# Antibody Fv variants against a gamma-butyrobetaine hydroxylase-like domain

The target is a bacterial gamma-butyrobetaine hydroxylase-like N-terminal domain-containing protein, or possibly one domain of it. The site spans a surface of strands, the adjoining loops and a short stretch of helix.

Target sequence: MSQNSLFRPVKVQLLPESIIIQWDDGLISSYDHRYLRLNCRCAVCVGEWPSRREIDESTVPEDVYALEYTTVGQYALQFLWSDVHYTGIYTYELLRKLSTRT

Starting antibody Fv: VH: QVQLVQSGAEVKKPGASVKVSCKGSGYTFEKLFIHWVRQAPGQRLEWIGEIYPKYSLKKYNQKFKGRVTLTVDISASTAYMELSSLRSEDTAVYYCARPPEDNPFSTALEIWGQGTLVTVSS VL: DVVMTQSPLSLPVTPGEPASISCRSSQSLLDEIGKSQLNWYLQKPGQSPQLLIYGGSNRASGVPDRFSGSGSGTDFTLKISRVEAEDVGVYYCMQHFYGPGTFGQGTKVEIK

The two are predicted to dock like this:
């Protein structure tokens, strides 16, 4: 059997209050904008392995929101944030993981 | 045909301002960053800043903050870079550039304007 | 600011000869999915820069396969397997993973 099943978004919506992802298995995920922004895993936000750090929440505006998104390959999303941050890559695995934690 | 076409060469005196235009065609102008880069004679390329036209979101190299202003006119598909309080060391070719359309948040700059020579002389 | 350091700064070549250009960054450019955010440009005489390589090793559209990029993290190499006369110009490595975007000094490739 396949060792890896990757769920894929069929629809992504950037709403005023939240980011909504509908997945190909029927799950619907809702993310608070700032919550998702604070979970950016890029080196600018959290440093580079092995010296990873917690993001400094004071550097992220309380009213931050996602303006645009794009797909990266067939495995991730990338967002343009209102604080002009776009280096973060959110794999579908990460997005699913963050969905179950919220 | 995708292209970025810039305004012509300029000669300025120290203390003046210059405004360089960059007209995009053949793509959805408002949904791609426009970056500005300069090259002084015999020097490396130097990043000035970026603007996302749809929301007028801007980031500047701190070296230029306070002297550079990036703007857009979406109806004209044109980006502008204004540099004030010009000095002789601002003599350079100024370029606009944009990322790939299929990866709009790429750090790569796929399409470049032809460059605009700005000469600052007393 | 991330410092980008190229070597050599001048590279005279004979047509048909291979060429190799090094670029080192002062910080790792490795992203969270294991790709290095390093781009290479060629500026031919009298022209604007043109993108050759993005993401460390991916050739841009229309770039001949004699150009290849390699390396990861902080150390990168651009190779030209067989230099042609049209390949003369100044080669730049560039990063914009960390703000501000920064370029190497350039490597001038010329026919000797």
């Amino acid at each position: 059997m396949s060792q890896n099943s990757l769920f894929r978004p069929v629809k992504v919506q950037l709403l005023p209050e939240s980011i909504i992802i509908q997945w190909d298995d029927g799950l619907i995920s809702s993310y608070d904008h700032r919550y998702l922004r604070l979970n950016c895993r890029c080196a600018v936000c959290v440093g580079e392995w092995p010296s990873r750090r917690e993001i400094d929440e004071s550097t992220v505006p309380e009213d931050v929101y996602a303006l645009e998104y794009t797909t990266v390959g067939q495995y991730a999303l990338q967002f343009l944030w209102s604080d002009v941050h776009y280096t973060g890559i959110y794999t579908y695995e990460l997005l699913r993981k963050l969905s179950t934690r919220t | 045909q995708v292209q970025l076409v810039q305004s012509g060469a300029e000669v300025k005196k120290p203390g003046a301002s210059v405004k360089v235009s960059c007209k995009g065609s053949g793509y959805t102008f408002e949904k791609l960053f426009i970056h500005w880069v300069r090259q002084a004679p015999g020097q490396r390329l130097e990043w000035i800043g970026e603007i996302y036209p749809k929301y007028s979101l801007k980031k500047y190299n701190q070296k230029f903050k306070g002297r550079v202003t990036l703007t857009v006119d979406i109806s004209a598909s044109t980006a502008y870079m204004e540099l004030s309080s010009l000095r002789s060391e601002d003599t350079a070719v100024y370029y606009c550039a944009r990322p790939p359309e299929d990866n709009p948040f790429s750090t790569a700059l796929e399409i470049w304007g032809q460059g605009t020579l700005v000469t600052v002389s007393s | 600011d991330v410092v980008m350091t190229q070597s050599p700064l001048s590279l005279p070549v004979t047509p048909g000869e291979p060429a190799s250009i090094s670029c080192r960054s002062s910080q790792s450019l490795l992203d969270e999915i294991g790709k290095s955010q390093l781009n290479w440009y060629l500026q031919k005489p009298g022209q604007s820069p043109q993108l050759l390589i993005y993401g460390g090793s991916n050739r841009a559209s229309g770039v001949p396969d004699r150009f290849s990029g390699s390396g990861s993290g902080t150390d990168f190499t651009l190779k030209i397997s067989r230099v042609e006369a049209e390949d003369v110009g100044v080669y730049y490595c560039m990063q914009h993973f960390y703000g501000p975007g920064t370029f190497g000094q350039g490597t001038k490739v010329e026919i000797k």

All structures and binding outcomes here are computed, with no experiment behind them. Numbering runs sequentially along each chain rather than by an antibody scheme. Binder residues are marked VH or VL, and unmarked residues belong to the target.

At the start, VH covers the region around E68, L80 and Y86, while VL reaches A43, V44, E48 and I89.

## Variant 1

VL K35->W/H96->I puts hydrophobic side chains in CDR-L1 and CDR-L3, where the lysine grazes Y75 and the histidine grazes Y86. In the prediction, the pair likely leaves complex formation unaffected, and the starting design remains the running best.

Both new side chains stay peripheral, so they probably bury little surface. Nearby, VL D31 meets I89 and VL E32 hydrogen-bonds to the C42 backbone, without evident benefit.

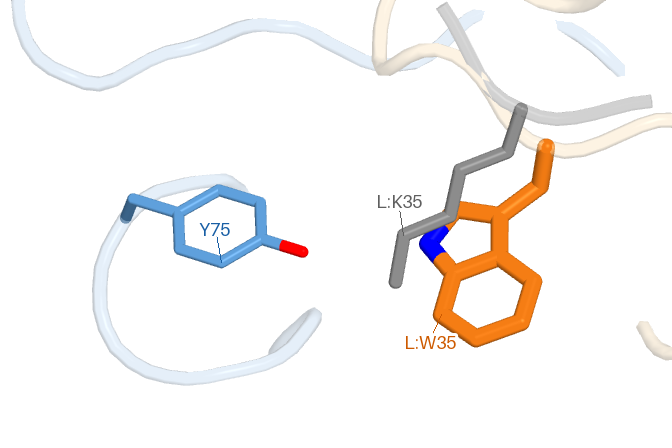
VL K35->W beside Y75, with the old side chain in gray, the new one in orange and the target in blue. In every panel, a dashed line is a polar contact in that particular model; the text counts only contacts that most of the models share.

## Variant 2

VH F105->T comes with VL I33->F/K35->F. VH F105, in CDR-H3, lies against Y69, T70, Q78, F79, L80 and Y86. VL I33 touches Y75 and I89, and VL K35 skims Y75. The predicted outcome is a greatly destabilized complex, and the variant is dropped.

The Fv cannot be placed reliably, so its new contacts are unknown. A small polar threonine may underfill the phenylalanine's patch, though either VL replacement could contribute.

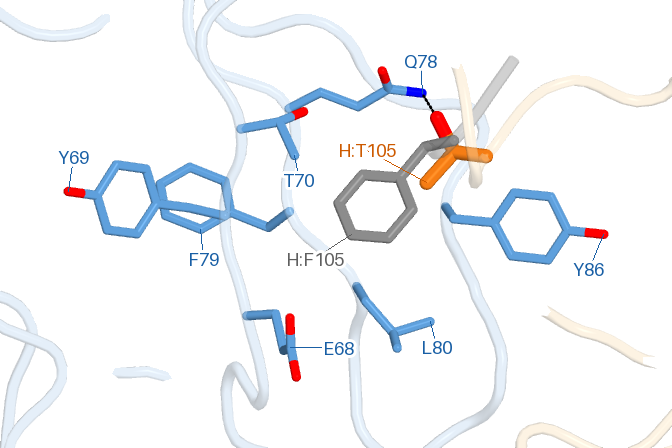
VH F105->T with target residues including T70, Q78, F79, L80 and Y86.

## Variant 3

The replacements are VL E32->A/F97->Y. The CDR-L1 glutamate contacts C42 and I89 and hydrogen-bonds to the I89 backbone, while the CDR-L3 phenylalanine rests on A43 and T87. Relative to the running best, the pair is predicted to bind better, and both are carried forward.

VL A32 now touches R41. VL Y97 keeps the ring's contacts, adds C42 and hydrogen-bonds to the A43 backbone. Its hydroxyl plausibly anchors the ring, but the alanine's share of the gain cannot be separated.

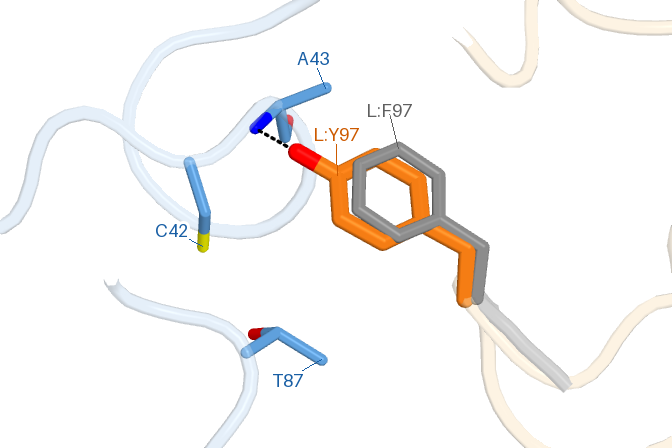
VL F97->Y with C42, A43 and T87.

## Variant 4

VL Y97->V/Y98->R exchanges neighboring CDR-L3 tyrosines, the first on C42, A43 and T87, the second on A43 and V44. Under this variant, interaction with the target is expected to be about the same, so the running best stands.

VL V97 reaches only A43, but VL R98 touches V44 and takes over hydrogen bonding to the A43 backbone. VL D31 picks up C42, and VL A32 gains V46 and a backbone-to-backbone hydrogen bond with R41. These additions may offset the missing rings.

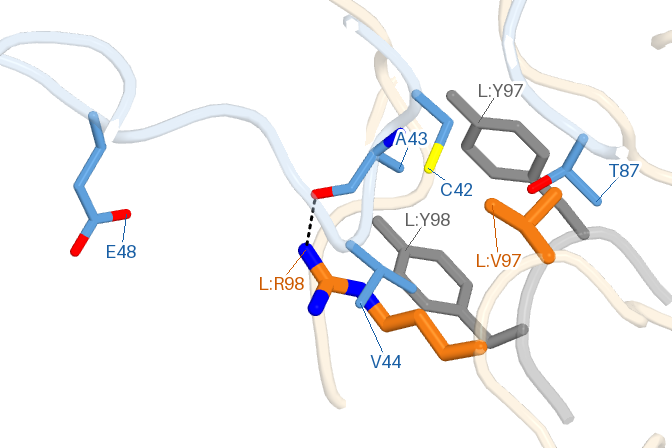
VL Y97->V/Y98->R with C42, A43, V44, E48 and T87.

## Variant 5

VH F105->L/VL Y97->L turns two aromatics into leucines. The first contacts E68 through T70, Q78 through L80, and Y86; the second contacts C42, A43 and T87. The predicted effect on affinity is detrimental, and the pair is set aside.

VH L105 gives up E68 and Y69 but bonds to Q78 through its own backbone. VL L97 retains only T87 and has no hydroxyl to offer A43, which makes it the likelier source of the loss.

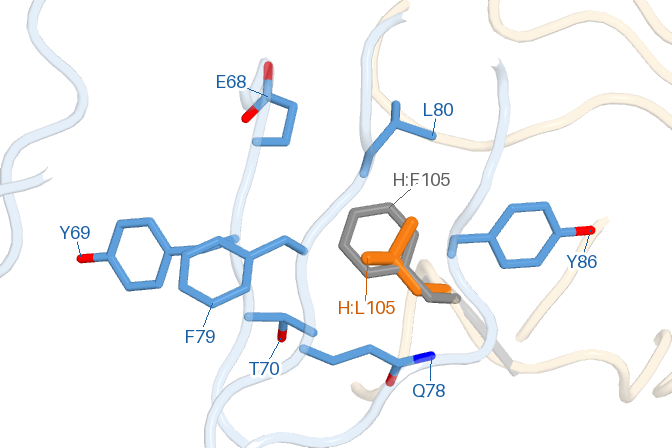
VH F105->L with E68, Y69, T70, Q78, F79, L80 and Y86.

## Variant 6

VH F105->L now appears alone, replacing the ring that spans the patch from E68 and Y69 to L80 and Y86. As modelled, it likely favors complex formation, and it joins the running best.

The leucine sits against T70, Q78, F79, L80 and Y86, again with a backbone hydrogen bond to Q78. A smaller hydrophobe may let the loop settle into position for that bond. This result also points to VL Y97->L as the liability in variant 5.

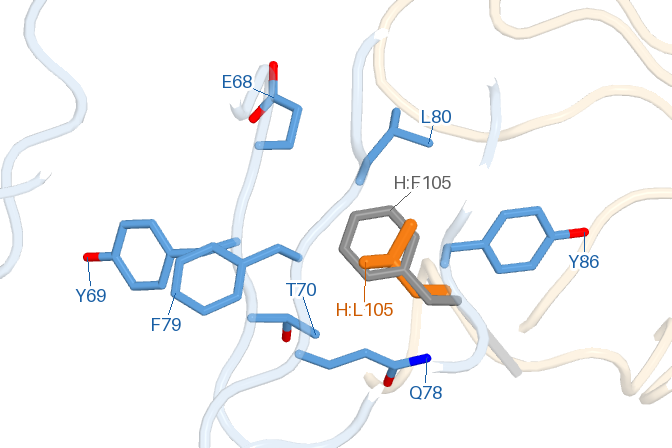
VH F105->L amid target residues including T70, Q78, F79, L80 and Y86.

## Variant 7

VH L105->F/VL Y97->L restores phenylalanine where leucine bonds to Q78 and removes the tyrosine that bonds to A43. The computed outcome is a strongly destabilized complex, and neither replacement is kept.

Both hydrogen bonds disappear. VH F105 regains Y69 but misses F79, and VL L97 holds only T87. The two losses probably add up, in line with variants 5 and 6.

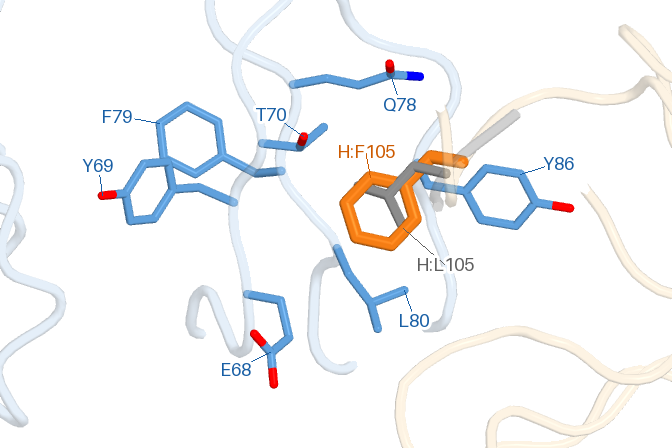
VH L105->F with target residues including Y69, T70, Q78, F79 and Y86.

## Variant 8

VH Y52->F removes the hydroxyl from a CDR-H2 ring lying against E68 and L80. Relative to the running best, it is predicted to bind about the same, and the tyrosine stays.

Phenylalanine keeps both contacts, suggesting that the hydroxyl contributes little here.

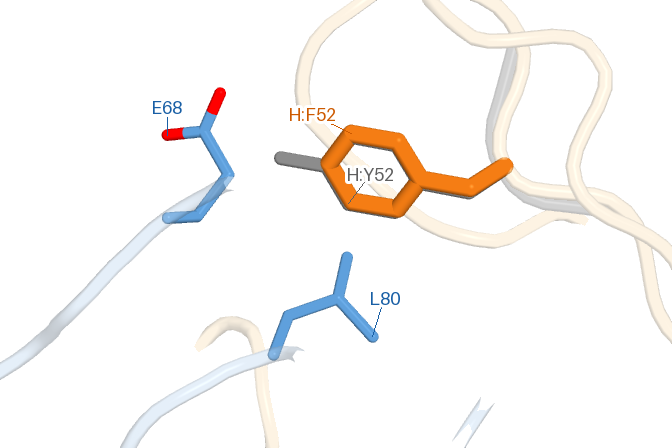
VH Y52->F beside E68 and L80.

## Variant 9

VH L105->I substitutes an isomer for the leucine on T70, Q78, F79, L80 and Y86. Under this variant, interaction with the target is predicted to be strongly disfavored, so leucine is retained.

Isoleucine loses F79 and the backbone hydrogen bond to Q78, while VL D31 gains I89. Size and hydrophobicity hardly change, so shape is the likely cause: branching next to the backbone may keep the loop from seating.

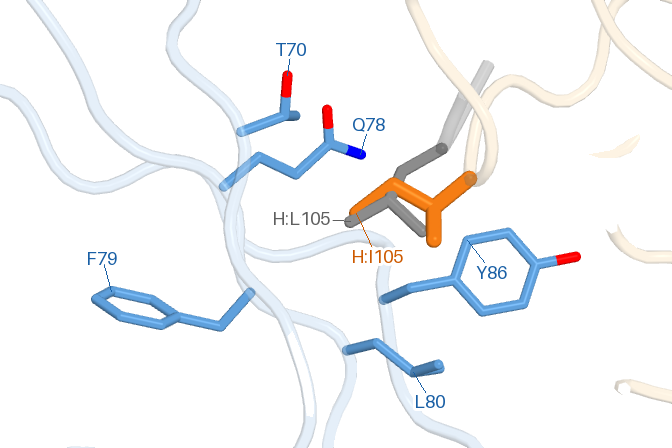
VH L105->I with T70, Q78, F79, L80 and Y86.

## Variant 10

The replacements are VH F33->V/H35->W/P104->Q. In CDR-H1, the phenylalanine covers L80, V84 and Y86, and the histidine just reaches Y86. The CDR-H3 proline rests on T70. The expected effect on affinity is highly detrimental, and all three are discarded.

VH V33 and VH W35 make no lasting contact, and VH Q104 only brushes E68. CDR-H2 loosens too, with packing lost between VH E50 and Y86, VH Y52 and E68, and VH L57 and L80. The missing ring, the bulky tryptophan or a more flexible CDR-H3 could each be responsible.

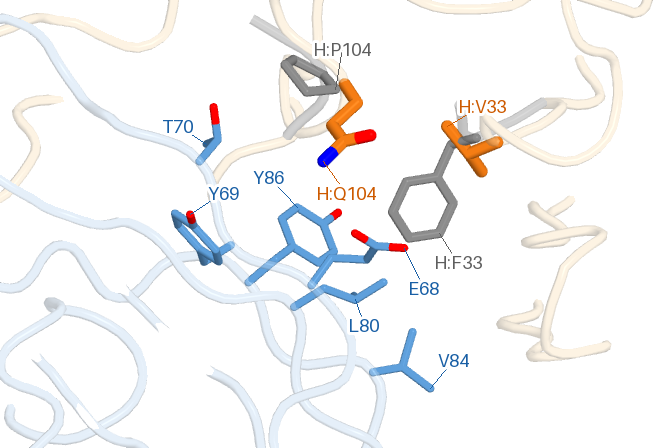
VH F33->V/P104->Q with E68, Y69, T70, L80, V84 and Y86.

## Variant 11

VL G99->S adds a small polar side chain at a CDR-L3 position without persistent target contact. The prediction is that it likely leaves complex formation unaffected, and glycine stays.

Serine does not engage the target either, which probably explains the result. Elsewhere, VH K59 gains a hydrogen bond to the V84 backbone, with no apparent advantage.

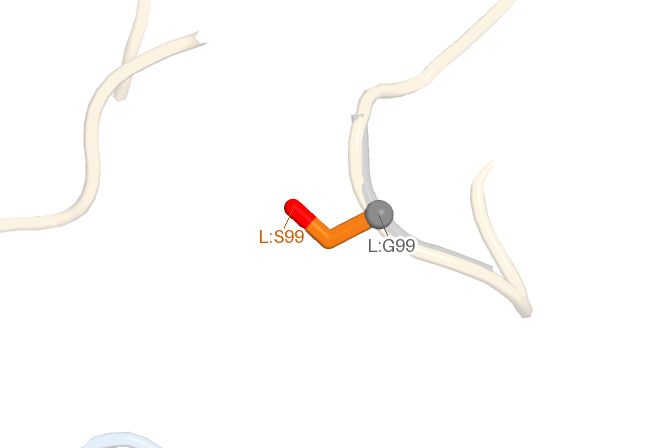
VL G99->S, with no target residue near enough to be drawn.

## Variant 12

The replacements are VL S28->E/K35->T/Y98->F. The CDR-L1 serine hydrogen-bonds to E48, the lysine grazes Y75, and the tyrosine lies on A43 and V44. The predicted outcome is a stabilized complex, and all three enter the running best.

VL F98 keeps A43 and V44, small hydrophobic partners that suit a plain ring. VL T35 makes no lasting contact. VL E28 lies against E48 despite their like charges, and the VL L30 backbone gains a hydrogen bond to E48. That bond may outweigh the repulsion, but the contacts explain the gain only partly and single out no replacement.

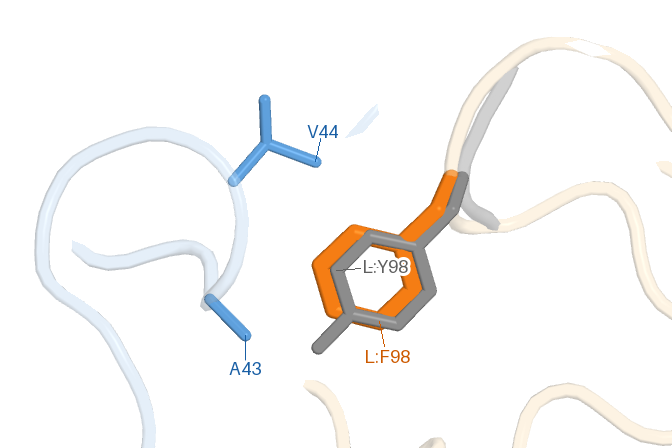
VL Y98->F beside A43 and V44.

## Variant 13

VL L30->V/Y97->L alters the CDR-L1 residue whose backbone bonds to E48 and the tyrosine on C42, A43 and T87. Relative to the running best, the pair is predicted to bind far worse and is not adopted.

VL V30 preserves the E48 bond, whereas VL L97 makes only glancing contact with A43, V44, E48 and T87. Losing the tyrosine is the probable cause, since nothing takes over its A43 bond as arginine does in variant 4.

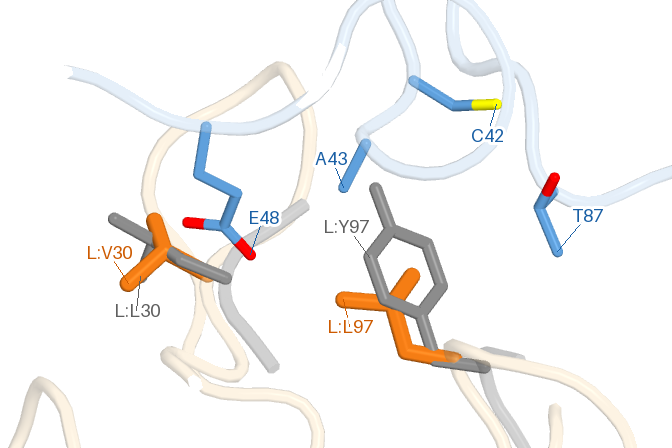
VL L30->V/Y97->L with C42, A43, E48 and T87.

## Variant 14

VH P104->T/L105->T comes with VL L29->Y. The proline touches T70, the VH leucine fills the patch around F79 and L80, and the CDR-L1 leucine skims E48. Under this variant, interaction with the target is expected to be heavily disfavored, and the running best is unchanged.

VH T104 only grazes E68. VH T105 hydrogen-bonds to Q78 and touches Y86 but leaves T70, F79 and L80. VL Y29 stays marginal, and other VL contacts with R41, C42 and E48 lapse. A bond to Q78 seems unable to replace hydrophobic packing, although no replacement is isolated.

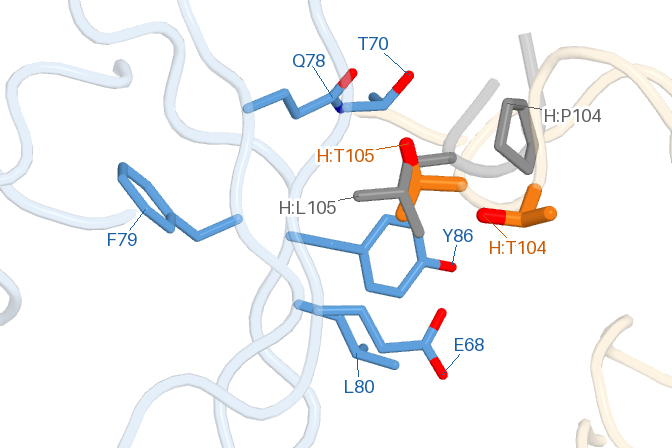
VH P104->T/L105->T with E68, T70, Q78, F79, L80 and Y86.

## Variant 15

VH E50->R/L105->Y replaces the CDR-H2 glutamate that touches and hydrogen-bonds to Y86, along with the leucine on the adjoining patch. The computed effect on affinity is severely detrimental, and the pair is dropped.

VH R50 touches Y86 without the hydrogen bond. VH Y105 reaches Y69 and bonds to E68 but loses F79 and the Q78 bond. VH Y52 also bonds to E68, while VH Y55 loses its bond to the L67 backbone. The larger side chains may shift VH enough to outweigh the new polar contacts.

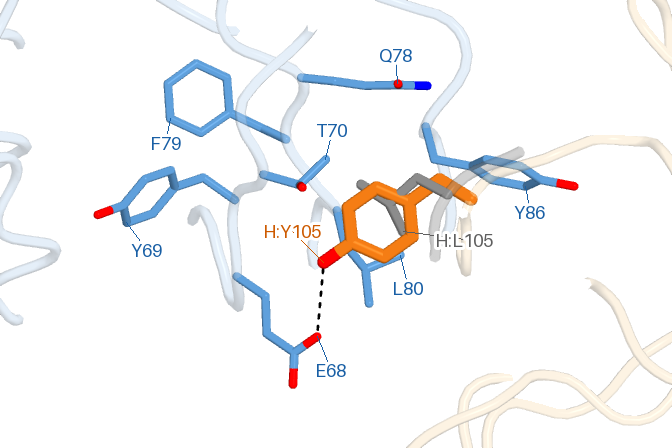
VH L105->Y with E68, Y69, T70, Q78, F79, L80 and Y86.

## Variant 16

VH E50->D/VL D31->G shortens the acid bonded to Y86 and removes a CDR-L1 side chain that brushes I89. In the model, the pair likely disfavors complex formation by a wide margin, and neither is kept.

VH D50 scarcely reaches Y86, suggesting that length matters even when charge is preserved. VH F33 also loses V84. VL G31 has no lasting contact, and VL E28 and VL L30 lose their hold on E48, perhaps because glycine loosens the loop. Either replacement could account for the decline.

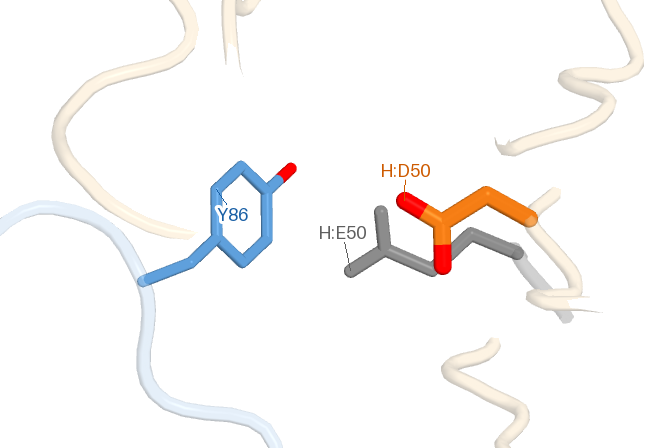
VH E50->D beside Y86.

## The overall best design

Variant 12 is the overall best, carrying VH F105->L and VL S28->E/E32->A/K35->T/F97->Y/Y98->F. It is predicted to bind far better than the start, with a confidently modelled interface.

Final sequence: VH: QVQLVQSGAEVKKPGASVKVSCKGSGYTFEKLFIHWVRQAPGQRLEWIGEIYPKYSLKKYNQKFKGRVTLTVDISASTAYMELSSLRSEDTAVYYCARPPEDNPLSTALEIWGQGTLVTVSS VL: DVVMTQSPLSLPVTPGEPASISCRSSQELLDAIGTSQLNWYLQKPGQSPQLLIYGGSNRASGVPDRFSGSGSGTDFTLKISRVEAEDVGVYYCMQHYFGPGTFGQGTKVEIK

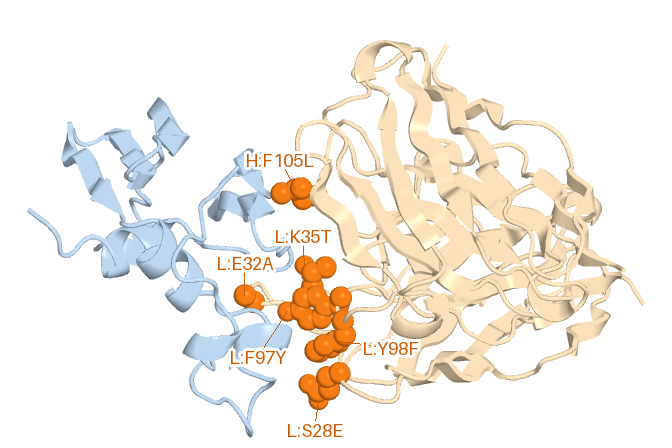
The whole final complex, with the target in pale blue, the binder in pale orange and side chains that differ from the start as orange spheres.

## What this target wants from a binder

The predictions favor a closely fitting hydrophobe at VH 105, against T70, Q78, F79, L80 and Y86. Leucine, with its backbone bond to Q78, does better than phenylalanine and far better than isoleucine. Threonine and tyrosine appear only in combinations that fare much worse.

Around it, the favored designs keep VH F33 over L80 and Y86, VH P104 on T70, and a glutamate at VH 50 long enough to bond to Y86, though the evidence comes from combined replacements. VH 52 accepts tyrosine or phenylalanine. The VH K54 salt bridge to E68 and the contacts of VH Y55 and VH L57 persist but are untested.

On the VL side, the predictions favor rings over A43 and V44 and a hydrogen bond to the A43 backbone. VL Y97 supplies that bond, and the VL V97/R98 pair is a comparable alternative. Peripheral VL 35, 96 and 99 appear tolerant. The predictions argue against leucine at VL 97, against beta-branched or polar side chains at VH 105, and against trading well-fitted hydrophobic contact for extra hydrogen bonds.